Engineer: The target is ChsH2 C-terminal OB-fold domain-containing protein, a bacterial protein. The surface our nanobody covers is mostly nonpolar, built from strands and loops rich in proline, isoleucine and aromatic residues, with arginines and histidines around it. Here are both chains, numbered sequentially from the first residue shown.

Target sequence: MENMANKVARIPNLVDWSTGEVRLMSAKCNSCGTYFFPREHYQHRPGCSREGVENVLLPHKGKLASYTIQYYPCPAPFKTEKKITPYGIGLVEFEDEKIQVAGIITDTDLKSLKMGMEMETTILEMFTNEEKQQVVTWAFKAVK

Starting binder sequence: EVQLVESGGGLVQAGGSLRLSCVASGIDLEFSYLAWYRQPPGNERDWVATIFLIFTQYADSVKGRFTVSRDNAKNTLYLQMNSLEPEDTATYYCWDLFDNIWGQGTLVTVSS

How does the binder sit on that surface?

Analyst: Everything here, the structures as well as the effects on binding, comes from structure prediction models, not from laboratory tests. In the modelled complex, CDR3 carries Leu97 and Phe98 into a region formed by the target's Ile11, Leu14, Pro77, Met126 and Trp138. CDR2 lays Phe52, Leu53 and Phe55 along the target's Ile89, Gly90, Leu91 and Ala102. In CDR1, Tyr33 meets the target's His41 and Trp138, while Phe31 meets its Pro75. Charge matters at the rim: binder Glu44 pairs with the target's Arg50, and binder Asp99 with its Arg10.

Engineer: Start with Phe98→Tyr in CDR3. What does Phe98 do, and what is the binding consequence of the swap?

Analyst: Phe98 packs against the target's Pro77, Met126 and Trp138, and its backbone hydrogen-bonds to Arg10. Predicted binding is unaltered, so the parent stays as it is. Tyr98 keeps the backbone bond and the Met126 contact, and now touches the target's Phe78 and Thr137. Probably the retained aromatic ring is what matters, with the added hydroxyl tolerated.

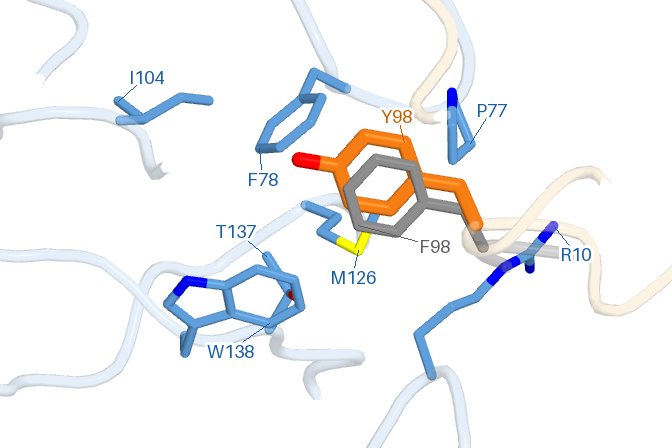
Close-up of Phe98→Tyr, with the old side chain in gray, the new one in orange and target residues including Arg10, Phe78, Met126 and Trp138 in blue. Here and below, any dashes link polar atoms that lie close in one sampled model; the text follows the consensus of the predictions, so the two can differ.

Engineer: Next door, Leu97 packs on the target's Ile11, Leu14 and Trp138. Would Leu97→Arg hurt how this binder sticks to the target?

Analyst: Yes, it's predicted to hurt, and the parent is kept. Arg97 holds on to Leu14 alone, and neighbouring Phe98 loses Met126. A likely reason is that a charged side chain gains little from such nonpolar surroundings.

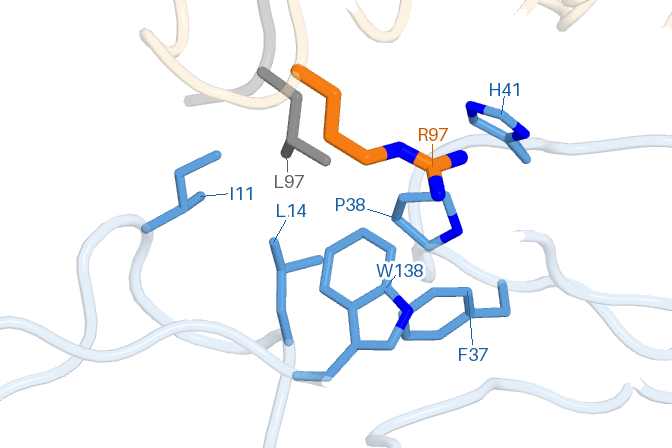
Close-up of Leu97→Arg beside the target's Ile11, Leu14, His41 and Trp138.

Engineer: Now CDR1, with Phe31→Tyr. Phe31 rests on the target's Pro75. Is predicted binding increased, decreased or unchanged?

Analyst: Unchanged, by the prediction, so Phe31 remains in the parent. Tyr31 still covers Pro75 and reaches the target's Tyr72 too. Both residues are aromatic, which may be why the position accepts either. The extra contact brings no predicted gain.

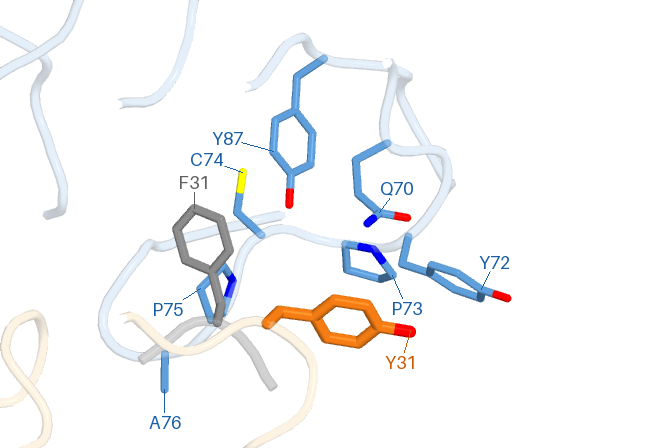
Close-up of Phe31→Tyr near the target's Gln70, Tyr72 and Pro75.

Engineer: A double variant: Tyr33→Ile/Phe98→Leu. Tyr33 packs on the target's His41 and Trp138, and Phe98 we have covered. Is it predicted to strengthen or weaken binding?

Analyst: Predicted to weaken it, by a large margin. The parent stands. The model no longer places this variant reliably on the target, so there are no new contacts worth reading. Two aromatic rings are lost at once, a plausible cause, but the pair can't tell us which loss matters more.

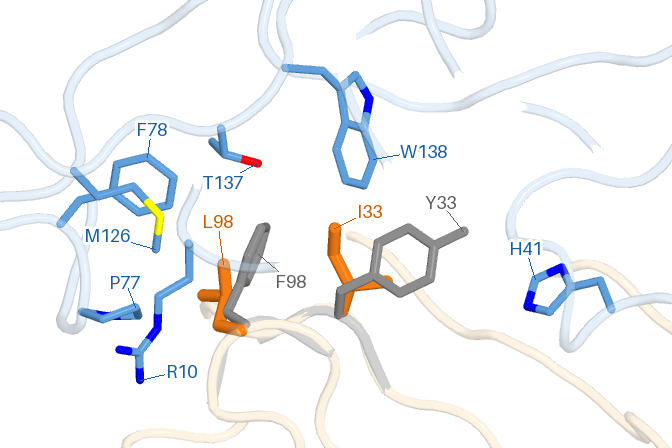
Close-up of Tyr33→Ile/Phe98→Leu, the variant laid onto the earlier design's pose, with the target's Arg10, His41, Met126 and Trp138.

Engineer: Then Phe98→Gln alone, replacing the ring on Pro77, Met126 and Trp138 with a polar amide. What is the consequence?

Analyst: Reduced binding, according to the prediction, and the parent is unchanged. Gln98 touches only the target's Ile11, and the backbone bond to Arg10 is gone. A polar side chain is probably a poor substitute for an aromatic one against this nonpolar surface.

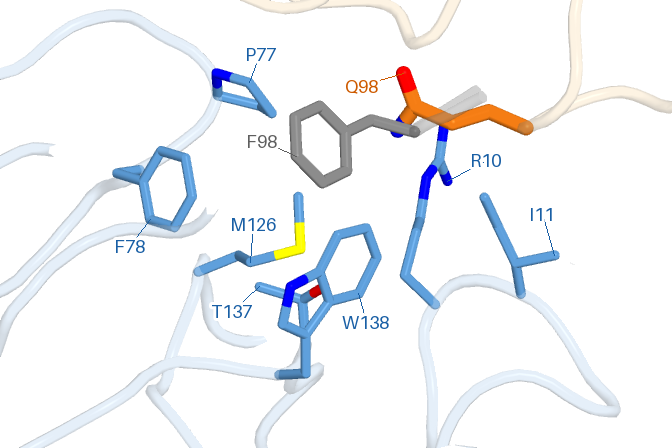
Close-up of Phe98→Gln with the target's Arg10, Ile11, Met126 and Trp138.

Engineer: Tyr33→Trp keeps an aromatic residue facing His41 and Trp138. Would that hurt binding?

Analyst: Yes, the model expects weaker binding, and Tyr33 stays in the parent. Trp33 keeps the target's Trp138 and gains Ala102, but loses His41. Further off, binder Glu44 stops packing on Arg50. Trp's greater bulk may fit less well here, though the contacts don't settle it.

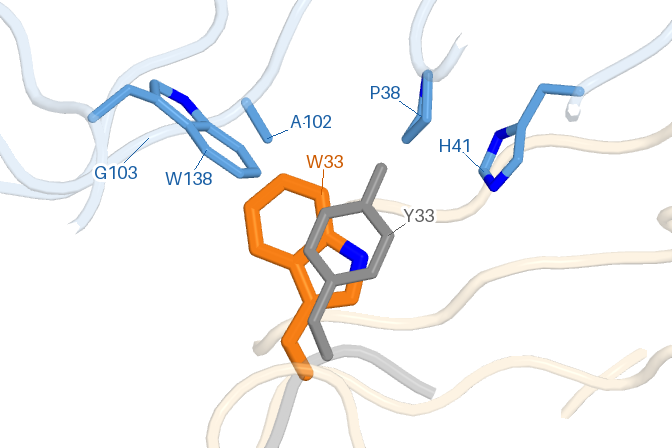
Close-up of Tyr33→Trp near the target's His41, Ala102 and Trp138.

Engineer: Another pair: Tyr33→Arg/Ala59→Gly. Ala59, in CDR2, packs on the target's Gln43. How would you classify the effect?

Analyst: Decreased, and the predicted loss is large. The parent carries on. Arg33 makes only slight contact with the target's Phe37 and Pro38, and Gly59 has no lasting contact. Swapping an aromatic ring for a charged chain is a likely contributor, but the two swaps were never separated.

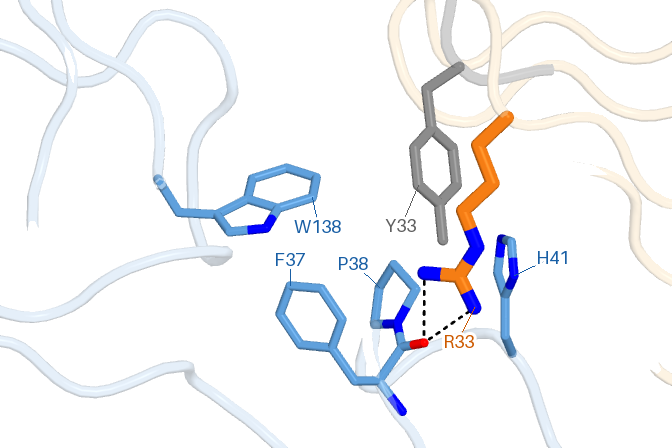
Close-up of the Tyr33→Arg swap with the target's Phe37, Pro38, His41 and Trp138.

Engineer: Back to position 98 with Phe98→Arg, again giving up the ring that sits on Pro77, Met126 and Trp138. Stronger or weaker?

Analyst: Predicted to weaken it, so the parent keeps Phe98. Arg98 retains the backbone bond to the target's Arg10, but its side chain has none of the old packing. Glu44 also loses its salt bridge with Arg50. The backbone bond evidently doesn't make up for the missing ring, at least in the model.

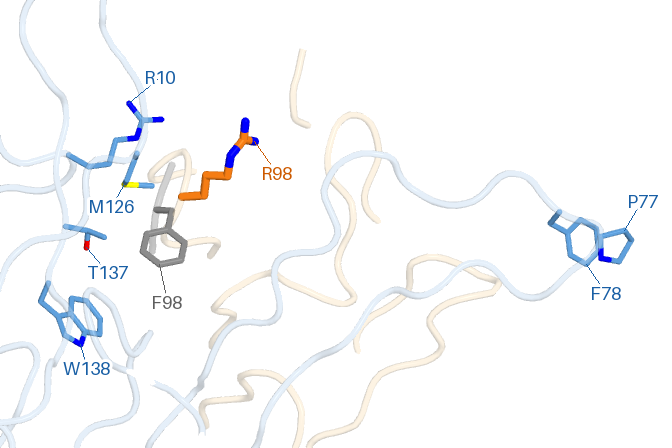
Close-up of Phe98→Arg with the target's Arg10, Pro77, Met126 and Trp138.

Engineer: Leu97→Gly removes the side chain that meets Ile11, Leu14 and Trp138. What is the binding consequence?

Analyst: Reduced binding is predicted, and the parent holds. Gly97 only grazes the target's Ile11, and the whole binder shifts in its pose. Phe31 picks up Gln70 and Tyr72, while Glu44 stops packing on Arg50. With no side chain, position 97 probably can't fill its share of the interface.

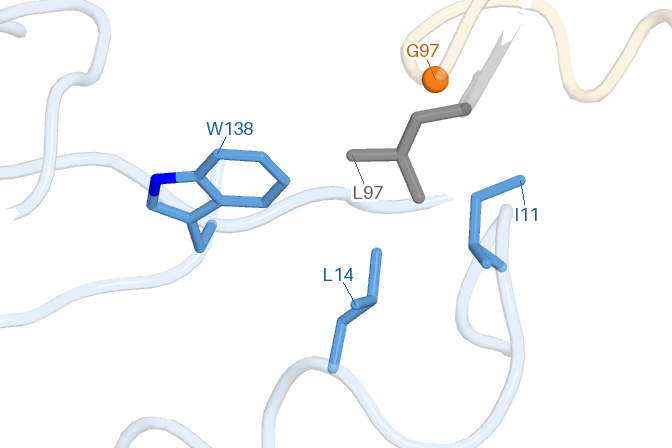
Close-up of Leu97→Gly with the target's Ile11, Leu14 and Trp138.

Engineer: And Leu97→Ala, which leaves a small nonpolar stub in place of leucine? Would it hurt?

Analyst: Yes, weaker binding is predicted here too, and Leu97 remains. Ala97 has just a marginal contact with the target's Ile11; Leu14 and Trp138 are lost. Being nonpolar seems not to be enough, so size likely counts as well.

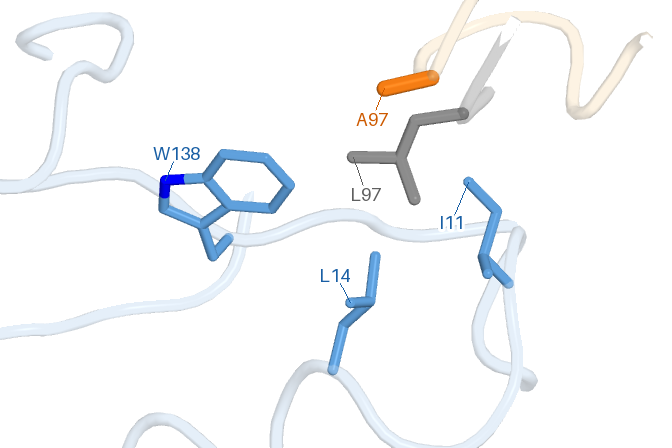
Close-up of Leu97→Ala with the target's Ile11, Leu14 and Trp138.

Engineer: Moving to CDR2, Leu53 packs on the target's Ile89. Is Leu53→Phe an increase, a decrease or no change?

Analyst: Increased, in the prediction. This variant becomes the parent, so Phe53 is carried forward. Phe53 keeps Ile89 and adds the target's Gln70 and Tyr87. The larger aromatic side chain probably covers more of the strand surface.

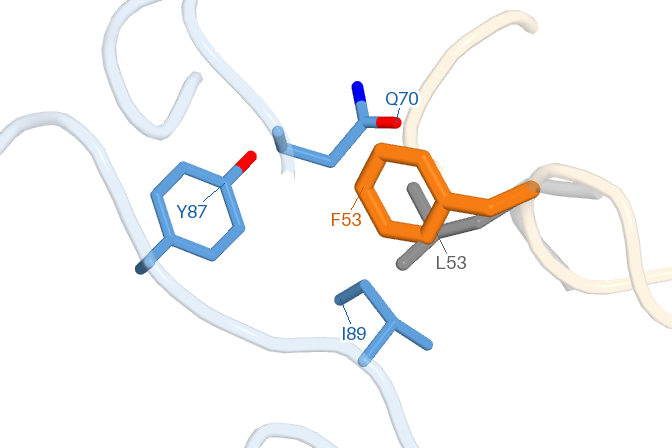
Close-up of Leu53→Phe with the target's Gln70, Tyr87 and Ile89.

Engineer: On that new parent, Phe52→Leu. Phe52 packs on the target's Ile89, Ala102 and Gly103. Stronger or weaker?

Analyst: Predicted to weaken it; the parent with Phe52 and Phe53 stays. Leu52 keeps Ile89 and Ala102 but drops Gly103, and Leu97 loses Leu14. The smaller, non-aromatic side chain probably covers less of the target.

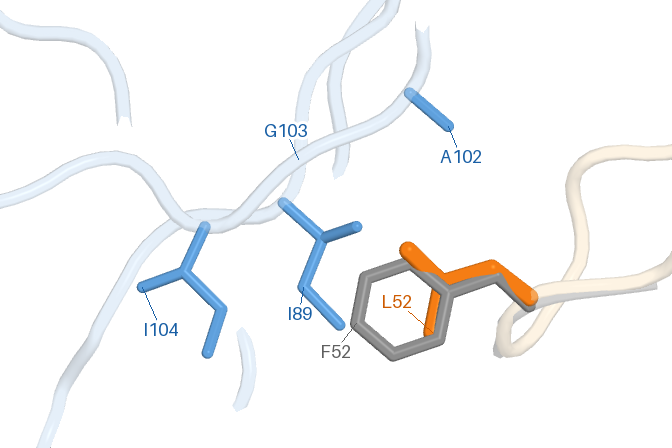
Close-up of Phe52→Leu with the target's Ile89, Ala102, Gly103 and Ile104.

Engineer: In CDR3, Trp95 has no lasting contact with the target in this parent. What does Trp95→Phe do?

Analyst: Binding is predicted to be essentially unaltered, and Trp95 is retained. Phe95 makes no steady contact either, which fits the flat result.

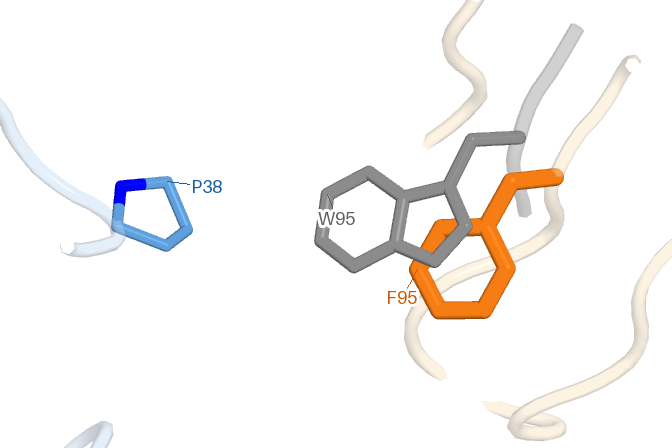
Close-up of Trp95→Phe near the target's Pro38.

Engineer: Next, Phe53→Asn/Leu97→Phe. In this parent Phe53 covers Gln70, Tyr87 and Ile89, and Leu97 packs on Leu14 and Trp138. Would the pair hurt binding?

Analyst: No, it should help, by the prediction. Asn53 and Phe97 both enter the parent. Asn53 touches the target's Thr68 and Ile89, while Phe97 packs on Pro38, His41 and Trp138. Tyr33 now hydrogen-bonds through its side chain to the backbone of Ala102. The larger aromatic at 97 may help, but neither swap was tried alone, so the credit stays shared.

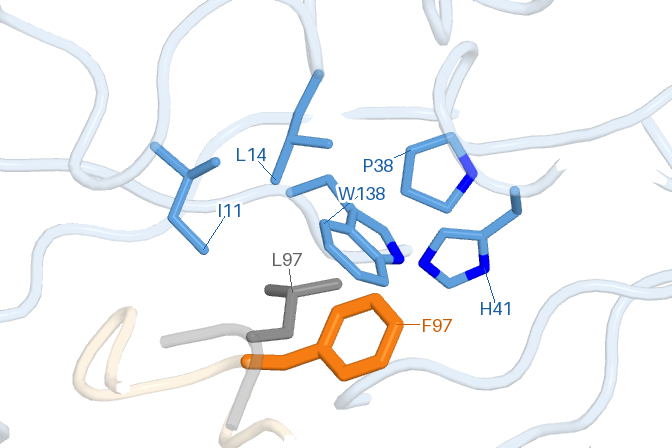
Close-up of the Leu97→Phe swap with the target's Leu14, Pro38, His41 and Trp138.

Engineer: Trp95→Phe again, this time on the updated parent, where Trp95 packs on the target's Ile11 and His41. How do you classify it?

Analyst: Increased, as predicted, and Phe95 joins the parent. Phe95 keeps Ile11 but gives up His41. Around it, Trp47 gains Pro38 and a backbone-to-backbone hydrogen bond with Glu40, while Asp46 loses its salt bridge with Arg50. Contacts come and go, and they don't explain the gain. The same swap was neutral before, so its effect seems to depend on its neighbours.

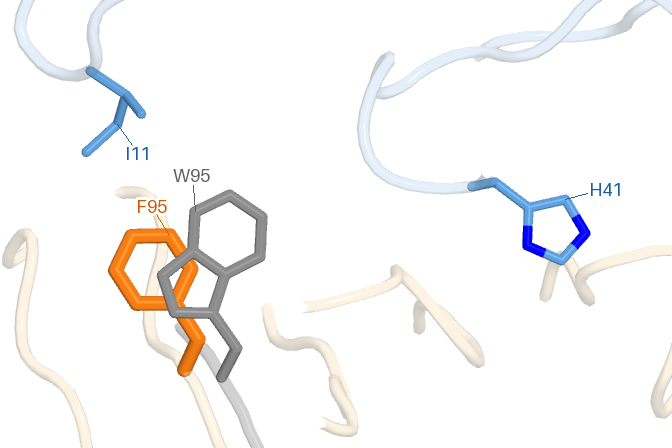
Close-up of Trp95→Phe with the target's Ile11 and His41.

Engineer: That was the last variant. Which design comes out best?

Analyst: The current parent, which differs from the start by Leu53→Asn, Trp95→Phe and Leu97→Phe. It is predicted to bind far better than the starting design, with a confidently modelled interface.

Final binder sequence: EVQLVESGGGLVQAGGSLRLSCVASGIDLEFSYLAWYRQPPGNERDWVATIFNIFTQYADSVKGRFTVSRDNAKNTLYLQMNSLEPEDTATYYCFDFFDNIWGQGTLVTVSS

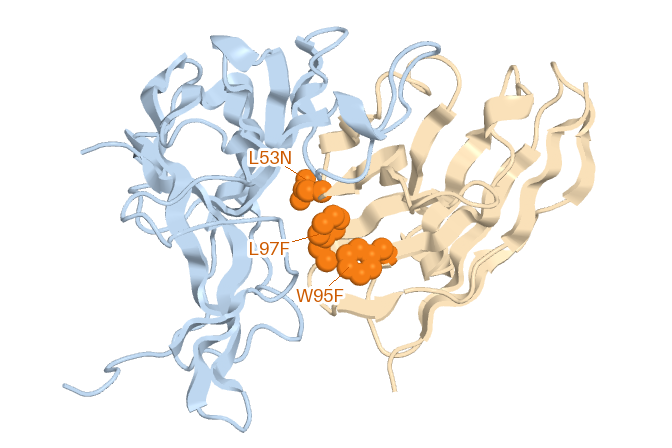
The whole final complex, with the target in pale blue, the binder in pale orange and the side chains that differ from the start as orange spheres.

Engineer: So what does this target want from a binder?

Analyst: The predictions favor large nonpolar or aromatic side chains at the centre. Position 98 wants an aromatic: Phe and Tyr are equivalent, while Gln and Arg cost binding. Position 97 wants nonpolar bulk; Arg, Gly and Ala all weaken it, and Phe appears in the best design, though it arrived together with Asn53.

Tyr is the favored choice at 33. Trp is worse, and Ile and Arg appear only in double variants that fare far worse. At 52, Phe beats Leu, and at 31 either Phe or Tyr serves.

Position 53 is less clear: Phe improves on Leu, yet Asn is known only alongside Phe97. At 95, Phe helps only in the later background. Glu44, facing the target's Arg50, and Gln57, bonding to the backbone of its Gln100, look worth keeping, but neither was varied.

What the predictions advise against is charge, polarity or lost bulk at 97 and 98, and assuming that a swap will behave the same after its neighbours change.